# Shaping a nanobody against a Xenorhabdus DUF6817 protein

The surface covered by this nanobody lay across several helices and loops of a DUF6817 domain-containing protein from Xenorhabdus. It combined a recess of aromatic and polar side chains, hydrophobic patches on the loops, and an acidic helical face. All structures and outcomes described here came from model predictions, and none from experiment.

Target sequence: MNLLSQIALSYEIDKSKIYGRHHSAHLIQTAGLLRKHGCRKEVIAAGLIHSIYDSNSIYQNNGVPITDRKNIIDITNKEIEELAYYYSLAHVLEDYNHLVSTIFPKRLIGDLADILVCDIIEQIIWCVDEKKIFTYQDAYEHLHKLSPVISYCRESIKVDYYHYLQTSLS

Starting nanobody: EVQLVESGGGLVQPGGSLRLSCAASGFTFSKYIMSWVRQAPGKGLEWIGRISTSGSEYYNPSLKSLVTISRDNSKNTLYLQMNSLRAEDTATYYCARHGGHFLQLAYWGQGTTVTVSS

The two are predicted to dock like this:
């Protein structure tokens, strides 16, 4: 069952084309990185829909309204939806210490950290390595800001994070 | 308070040119990457391009022959020059400030409408 396609039918979430691609391409590739790292299928699915609640995202002006969370639970399940919901709060807040210490439920921190890191890495692969829209210097500050979540990540995702962080310093 | 105010939109004939302005206030303009984005009626957002803090430009490849982005940090103003306008360039044009999560466009103006019609 294609979760992104089911949500897209109801909420028009893939109208926007940013940085030379439809937003769905970013979502699919983020889920692909999570799968490559052996994340649980619920985490992979949350990565596939991680931005559905972004009301002010340049990817979608009319994301899924927060009042419609029940519909998303019905299409997915409680665990997948809860991950996507808390992930959307990271796009509102820039303080990852605060997200980890106060906002994210402790039981979800590892899963949310994995999605956060794979989201940024996927954007570096496309926007920096492939298309050269941005530079590694641009990416460094955002990679550095993620440091409070890194200890919670799966080991292979930590390795990738430090690889890209090291590349952004050179 | 961050504010972005676009101006310069209006009615223009096909083949014409137009320069849009975006007045920025409430933040240190020179420290932020800025983008232009547009939305045609009934369509999704389309990113036009960005200009770095050093003035380096990158454009959506489908639009790069039609547009030029510039900035004047002394006037806190972002510009979009559009040439050889076509009916399909009819849209609301927004300036946006980068910030927050990587690649997020965090603050937007209300937009200025450009109508290309004979």
């Amino acid at each position: 069952m294609n979760l992104l396609s089911q949500i897209a039918l109801s909420y028009e979430i893939d109208k926007s084309k940013i940085y030379g691609r439809h937003h769905s391409a970013h979502l699919i590739q983020t889920a692909g990185l999570l799968r490559k790292h052996g994340c649980r299928k619920e985490v992979i699915a949350a990565g596939l829909i991680h931005s559905i609640y972004d009301s002010n995202s340049i990817y979608q002006n009319n994301g899924v309204p927060i009042t419609d969370r029940k519909n998303i639970i019905d299409i997915t399940n409680k665990e997948i939806e809860e991950l996507a919901y808390y992930y959307s709060l990271a796009h509102v807040l820039e303080d990852y210490n605060h997200l980890v210490s106060t906002i994210f439920p402790k039981r979800l921190i590892g899963d949310l950290a994995d999605i956060l890191v794979c989201d940024i890495i996927e954007q570096i692969i496309w926007c920096v390595d492939e298309k050269k829209i941005f530079t590694y210097q641009d990416a460094y500050e955002h990679l550095h800001k993620l440091s409070p979540v890194i200890s919670y990540c799966r080991e292979s995702i930590k390795v990738d994070y430090y690889h890209y962080l090291q590349t952004s310093l050179s | 308070e961050v504010q972005l105010v676009e101006s310069g939109g209006g009615l223009v004939q096909p083949g014409g040119s137009l320069r849009l302005s975006c007045a920025a206030s409430g933040f240190t303009f020179s420290k932020y990457i800025m983008s232009w984005v547009r939305q045609a009626p009934g369509k999704g957002l389309e990113w036009i391009g960005r200009i770095s803090t050093s003035g380096s430009e990158y454009y959506n490849p489908s639009l790069k022959s039609l547009v030029t982005i510039s900035r004047d940090n002394s006037k806190n103003t972002l510009y979009l020059q559009m040439n050889s306008l076509r009916a399909e360039d009819t849209a609301t044009y927004y300036c946006a400030r980068h910030g927050g999560h990587f690649l997020q466009l965090a603050y937007w103006g209300q937009g200025t409408t450009v109508t290309v019609s004979s």

Residues were numbered sequentially along each chain, without an antibody numbering scheme. At the start, the binder's third complementarity-determining loop (CDR3) reached toward target Q123 and H142. CDR1 and CDR2 lay near target F134, while framework residues L45 and W47 met the loop around target K17. Each variant was built from the running best and compared with it.

## Y58R, H101Y, L103V and L105K

Combining Y58R in CDR2 with H101Y, L103V and L105K in CDR3 was expected to reduce affinity greatly. Binder H101 had hydrogen-bonded to target Y96 and D119, L103 had nestled against target C127 and F134, and Y58 had rested on target I133. The variant could not be placed reliably. Crowding at 101, a shorter side chain at 103 or charge near hydrophobic surface might each have contributed. The starting design was retained.

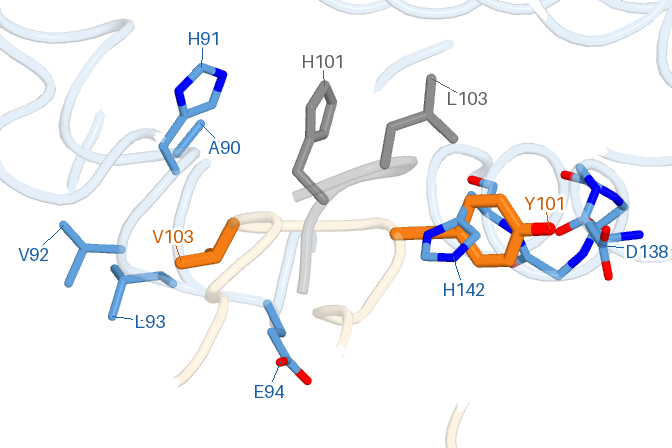
H101Y and L103V are overlaid on the earlier pose near target H91, E94 and H142, with old side chains gray, new ones orange and target residues blue. The close-ups each come from a single predicted structure, whose polar contacts are dashed; some don't hold up in repeat predictions, and the text doesn't count them.

## F102S and Q104Y

The CDR3 pair F102S and Q104Y was expected to enhance affinity, and the variant became the running best. Serine gave up the phenylalanine's broad hydrophobic contact but hydrogen-bonded to target Q123. Binder Q104 had bonded to the backbone of target H91, whereas tyrosine settled among target I18, Y19, H23, H26, Y59 and Q123 and bonded to target R21. Filling this aromatic pocket plausibly outweighed the lost packing, although neither substitution was tested alone.

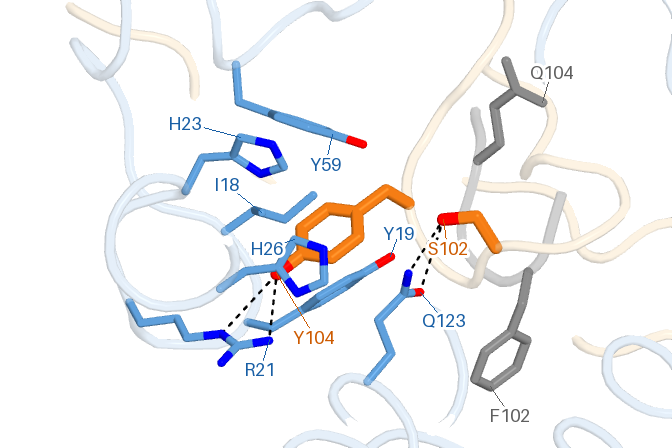
F102S and Q104Y are shown with target Y19, R21, H23, H26 and Q123.

## R50H and S54L

A large reduction in affinity was predicted for R50H and S54L, both in CDR2. Histidine stayed against target F134 but lost the arginine's hydrogen bond to the backbone of target I133. Leucine leaned on target Q137, which serine had only grazed, setting a hydrophobic group against a polar one. Framework contacts with target I18 and I58 also lapsed, perhaps adding to the cost. The pair was dropped.

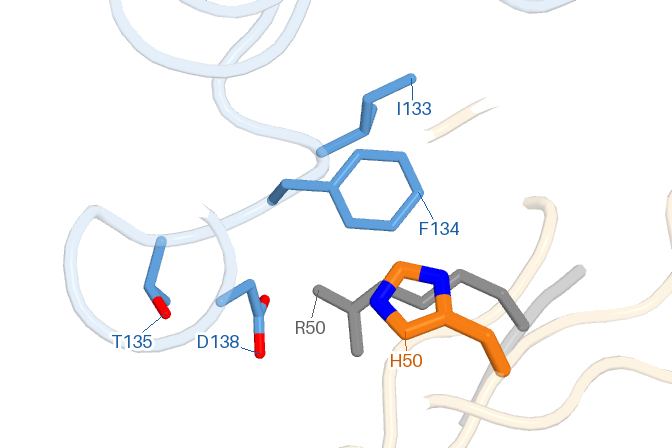
R50H is shown beside target I133, F134 and D138.

## Y32H, I33T, G100P and S102F

Y32H and I33T in CDR1, with G100P and S102F in CDR3, were expected to reduce affinity sharply and were not kept. Binder I33 had contacted target F134, the G100 backbone had bonded to target E94, and S102 had bonded to target Q123. No dependable pose emerged. Proline restricts the backbone and lacks an amide hydrogen, so it may have disrupted the loop, but its effect was not isolated.

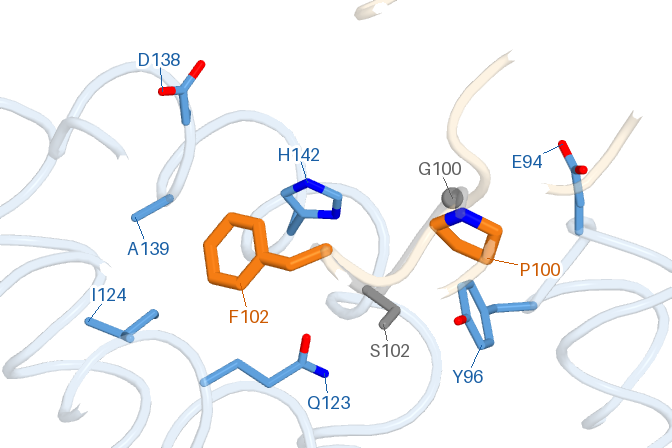
S102F and G100P appear with target E94, Q123 and H142.

## Y32L, S52L, Y58P and Y107D

Predicted affinity fell steeply with Y32L, S52L, Y58P and Y107D, spread over all three CDRs. Binder Y58 had lain against target I133, while the other positions made only glancing contact. The variant's placement was uncertain, so contacts could not explain the loss. Proline may have distorted CDR2, or aspartate may have been repelled by target E94. The running best stood.

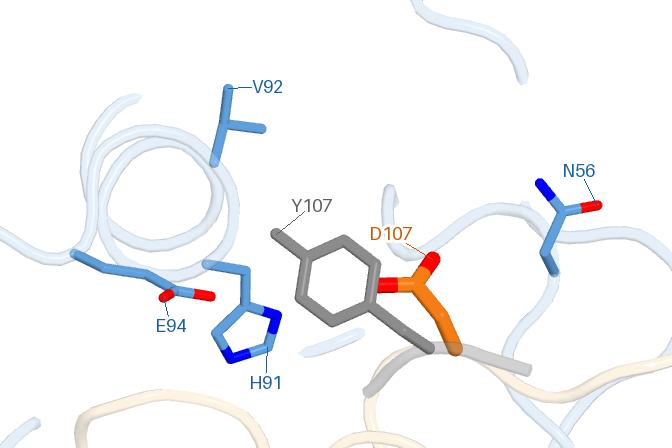
Y107D is shown near target N56, H91, V92 and E94.

## R50H, S52G, Y58G and L105F

Together, R50H, S52G and Y58G in CDR2 and L105F in CDR3 were expected to enhance affinity, and all were carried forward. Phenylalanine kept the leucine's contacts with target I18 and I58 and added target Y19, a suitable partner for a ring. Binder H50 rested on target F134, and the glycines made little contact. Elsewhere, binder L45 regained backbone bonds to target S16 and K17, and S56 bonded to target D138. R50H had now appeared in both a gain and a loss, so its own effect remained unclear.

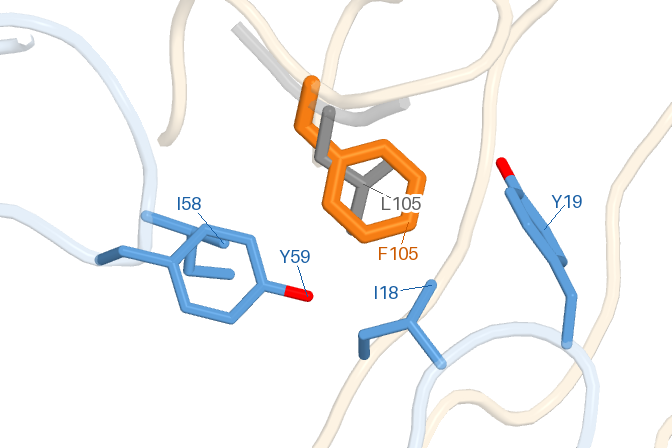
L105F appears among target I18, Y19, I58 and Y59.

## H50R, G58N, L103F and F105I

The variant carrying H50R, G58N, L103F and F105I was expected to have much lower affinity and was discarded. In CDR2, arginine formed a salt bridge with target D138, and asparagine bonded to the backbone of target K132 and I133. In CDR3, F103 reached further, to target I124 and V128. However, I105 left target I18, Y19 and I58 for target Y59, and binder L45 lost its backbone bonds. The added contacts apparently did not compensate.

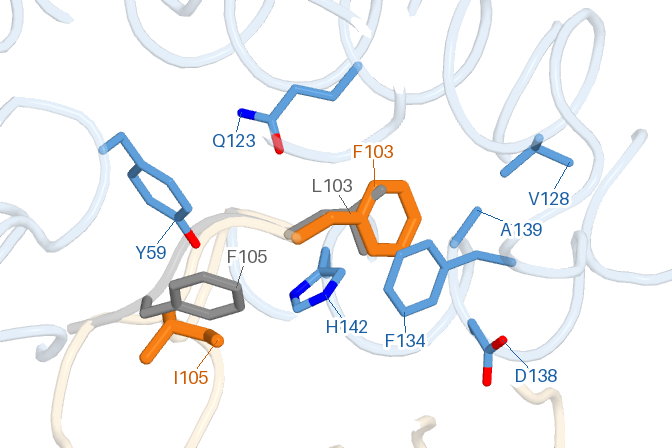
L103F and F105I are shown with target Y59, Q123, V128 and F134.

## H50M and Y107I

H50M in CDR2 and Y107I in CDR3 were expected to reduce affinity, leaving the running best unchanged. Methionine preserved the contact with target F134. Isoleucine lost the tyrosine's hydrogen bond to the backbone of target V92 and found no lasting partner, while binder Y104 slipped away from target H23. Either loss could have mattered.

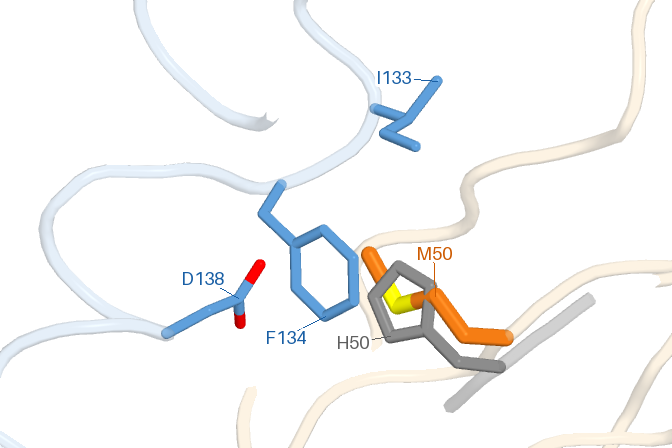
H50M is shown next to target I133, F134 and D138.

## S54H and S56N

Expected affinity was essentially unchanged by S54H and S56N in CDR2, and neither was adopted. Histidine gained a hydrogen bond to target E141, as did binder T53, and asparagine preserved the serine's bond to target D138. Meanwhile, binder I33 lost contact with target F134. The acidic face seemed to tolerate these polar alternatives, perhaps because gains and losses balanced.

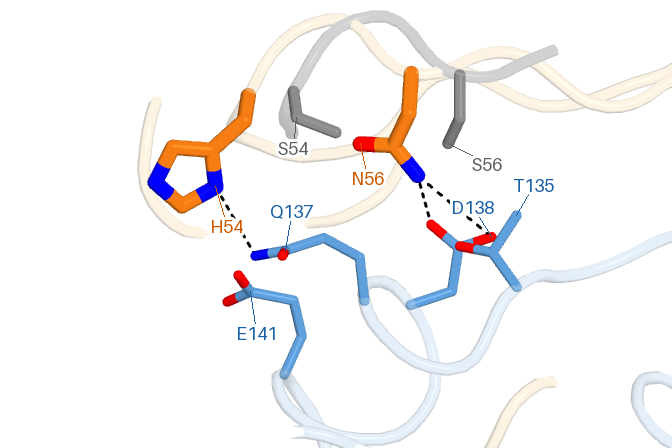
S56N and S54H appear with target Q137, D138 and E141.

## I33T and G52S

With I33T in CDR1 and G52S in CDR2, affinity was expected to rise, making this the running best. Isoleucine had pressed against target F134 and D138, whereas threonine hydrogen-bonded to target E141. The restored serine bonded to target D138, which glycine had scarcely reached. Binder Y32 and T53 also gained bonds, to target E94 and E141 respectively. Small hydroxyl groups can donate hydrogen bonds to carboxylates, a likely reason the pair suited this face.

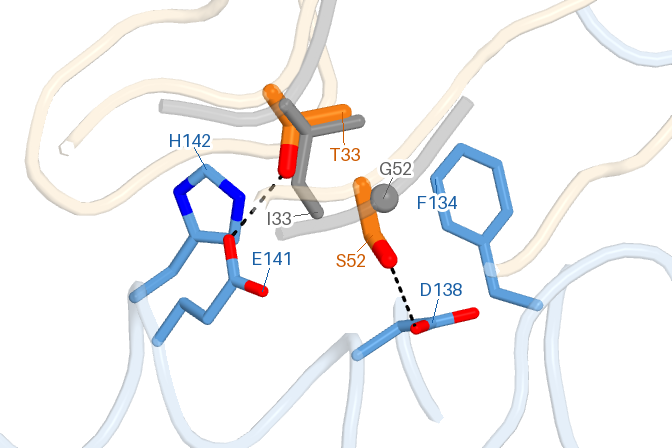
I33T and G52S are shown with target F134, D138 and E141.

## H50R, G100A, L103F and F105L

H50R in CDR2, joined by G100A, L103F and F105L in CDR3, was expected to reduce affinity greatly, and the set was dropped. Arginine again paired with target D138, F103 widened its contacts, and alanine preserved the backbone bonds to target E94 and H142. Leucine at 105 held target I58 but released target I18 and Y19, and binder L45 again lost its backbone bonds. That repeated pattern suggested a role for the ring at 105, though H50R and L103F were also present both times.

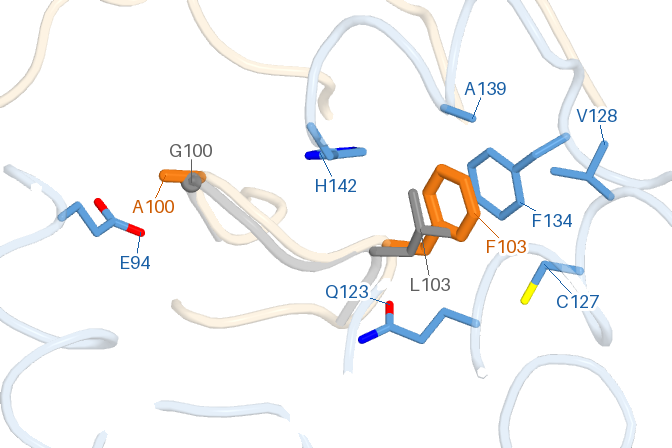
L103F and G100A appear near target E94, Q123, F134 and H142.

## S102F and Y104Q

Restoring the starting CDR3 residues through S102F and Y104Q was expected to cut affinity sharply. Phenylalanine exchanged the serine's hydrogen bonds for packing around target Q123 and I124. Glutamine abandoned the pocket lined by target Y19, H23 and H26 and bonded to target D54 and S57 instead. This reversal supported the value of binder S102 and Y104 as a pair, and both stayed.

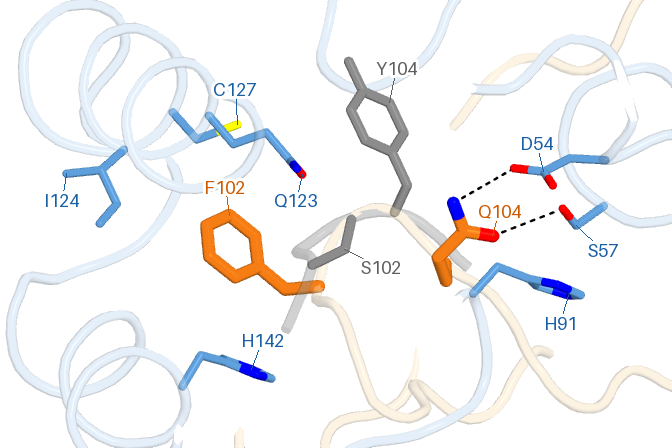
Y104Q and S102F are shown with target D54, S57, Q123 and I124.

## R97Y, H98L, G100Q and S102E

A large loss of affinity was predicted for the CDR3 substitutions R97Y, H98L, G100Q and S102E, and none was kept. Binder R97 had formed a salt bridge with target E94, H98 had touched target F134, and G100 and S102 had made backbone bonds to target H142. No trustworthy arrangement was found for the variant. Removing the charge pair and enlarging two small residues may have kept the loop from fitting.

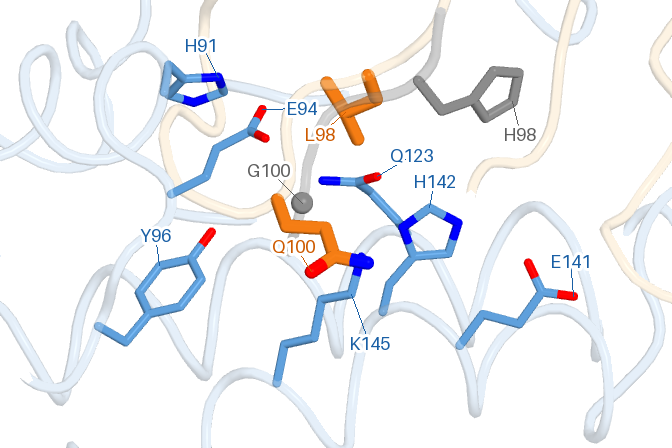
G100Q and H98L are overlaid on the earlier pose near target E94, Q123 and H142.

## S52D and A106Y

S52D in CDR2 and A106Y in CDR3 were expected to reduce affinity substantially, so the running best held. Aspartate replaced a hydrogen bond to target D138 with a nearby like charge, and binder S56 lost its bond to the same residue. Tyrosine reached target D54 and H91, where alanine had made little contact. Repulsion was a plausible cause, although added bulk at 106 could not be excluded.

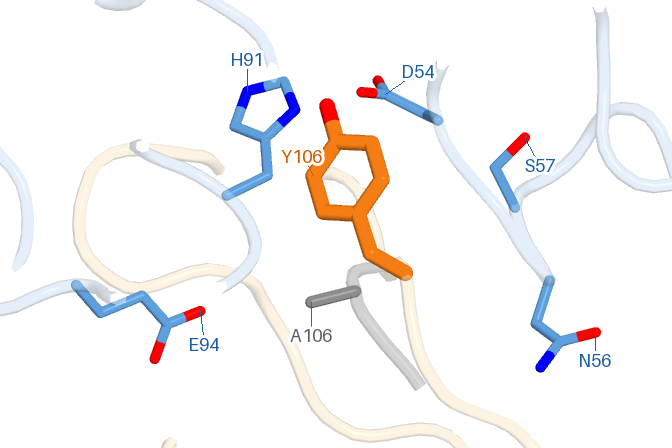
A106Y is shown beside target D54, H91 and E94.

## T53E, H98Y, F105M and A106L

Lower affinity was expected from T53E in CDR2 with H98Y, F105M and A106L in CDR3, and the variant was set aside. Glutamate formed a salt bridge with target K145 but sat close to the negative target E141. Tyrosine added a hydrogen bond to target Y19, and leucine met target H91. Methionine kept target I58 while losing target I18 and Y19, and once more the backbone bonds of binder L45 disappeared. These costs presumably outweighed the gains.

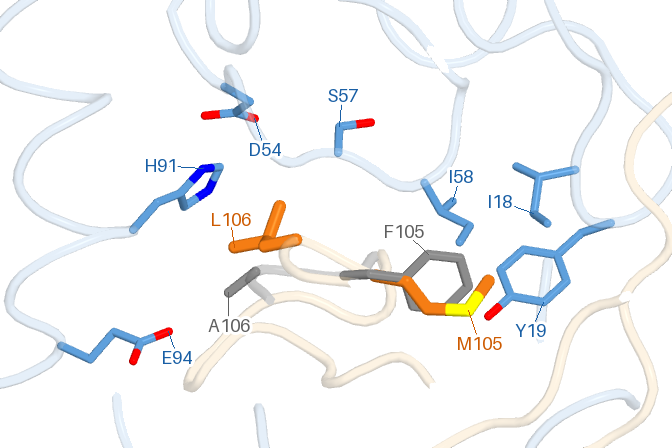
F105M and A106L appear with target I18, Y19, I58 and H91.

## S35I, H98G, F105T and A106S

S35I in CDR1, together with H98G, F105T and A106S in CDR3, was expected to reduce affinity greatly. Glycine removed the histidine's contact with target F134, and threonine stayed on target I58 without covering target I18 or Y19. Positions 35 and 106 remained marginal to the interface. Stripping two rings from hydrophobic patches was the likeliest explanation, and nothing was carried forward.

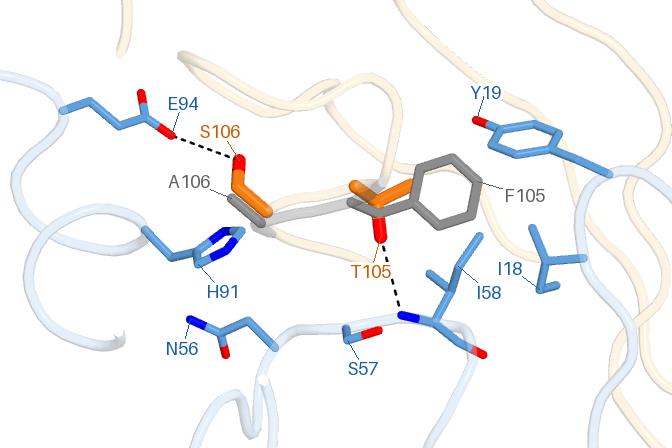
F105T and A106S are shown near target I18, Y19, I58 and H91.

## S35Y and G100S

Affinity was expected to drop steeply with S35Y in CDR1 and G100S in CDR3, so both were discarded. Binder S35 had only brushed target Y19, while the G100 backbone had bonded to target E94 and H142. Without a reliable pose, the cause stayed uncertain. Tyrosine may have been too large, or serine may have altered the loop's turn.

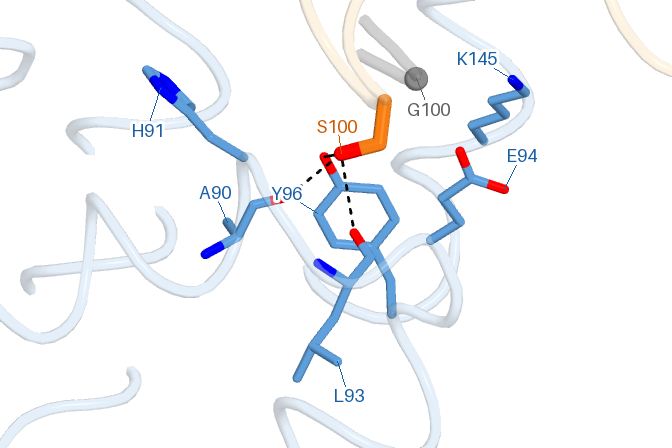
G100S appears with target H91, E94 and Y96.

## H98Y and Y104F

The CDR3 substitutions H98Y and Y104F were expected to reduce affinity greatly and were not adopted. Y98 kept the contact with target F134 and bonded to target Y19. F104 still occupied the aromatic pocket but, lacking a hydroxyl, lost the hydrogen bond to target R21. Framework contacts with target S16, K17 and I18 also thinned. The hydroxyl may therefore have mattered, although H98Y had appeared only in unfavorable variants and could have shared responsibility.

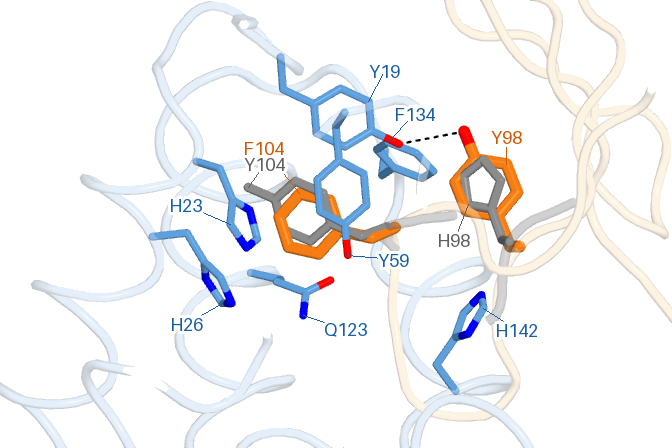
Y104F and H98Y are shown among target Y19, H23, H26 and F134.

## The resulting design and what the target favored

The best design overall carried I33T, R50H, Y58G, F102S, Q104Y and L105F, with position 52 returned to serine. It was expected to have much higher affinity than the start, and its interface was predicted with confidence.

Final nanobody: EVQLVESGGGLVQPGGSLRLSCAASGFTFSKYTMSWVRQAPGKGLEWIGHISTSGSEGYNPSLKSLVTISRDNSKNTLYLQMNSLRAEDTATYYCARHGGHSLYFAYWGQGTTVTVSS

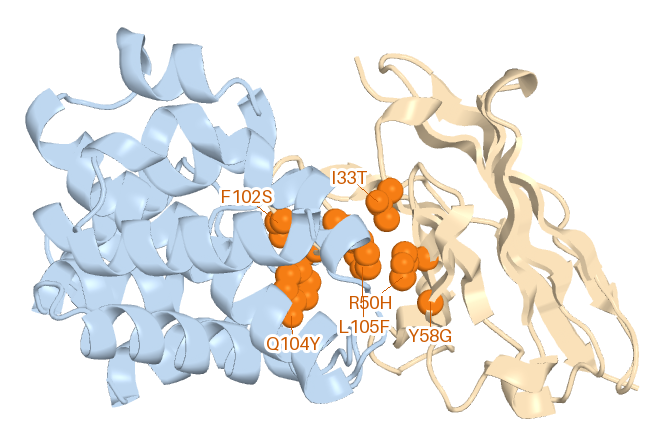
The whole complex is shown with the target pale blue, the binder pale orange and side chains that differ from the start as orange spheres.

The predictions favored an interface carried by CDR3. They preferred a small polar S102 near target Q123, paired with Y104, whose ring filled the aromatic pocket and whose hydroxyl reached target R21. They also favored an aromatic F105 over target I18, Y19 and I58, beside the framework contacts of L45 and W47. Binder R97 supplied a positive charge for target E94, H101 bonded to target Y87 and Y96, and H50, H98 and L103 covered target F134. Along the acidic face of target D138 and E141, the favored residues were neutral hydrogen-bond donors at binder positions 33, 52, 53 and 56.

The predictions disfavored variants that put acidic side chains against that face, replaced G100, resized L103, or removed the hydroxyl at 104 or the ring at 105. Because substitutions always came in groups, these preferences were inferences. Extra contacts elsewhere repeatedly failed to enhance predicted affinity when the hold around target I18 and Y19 loosened.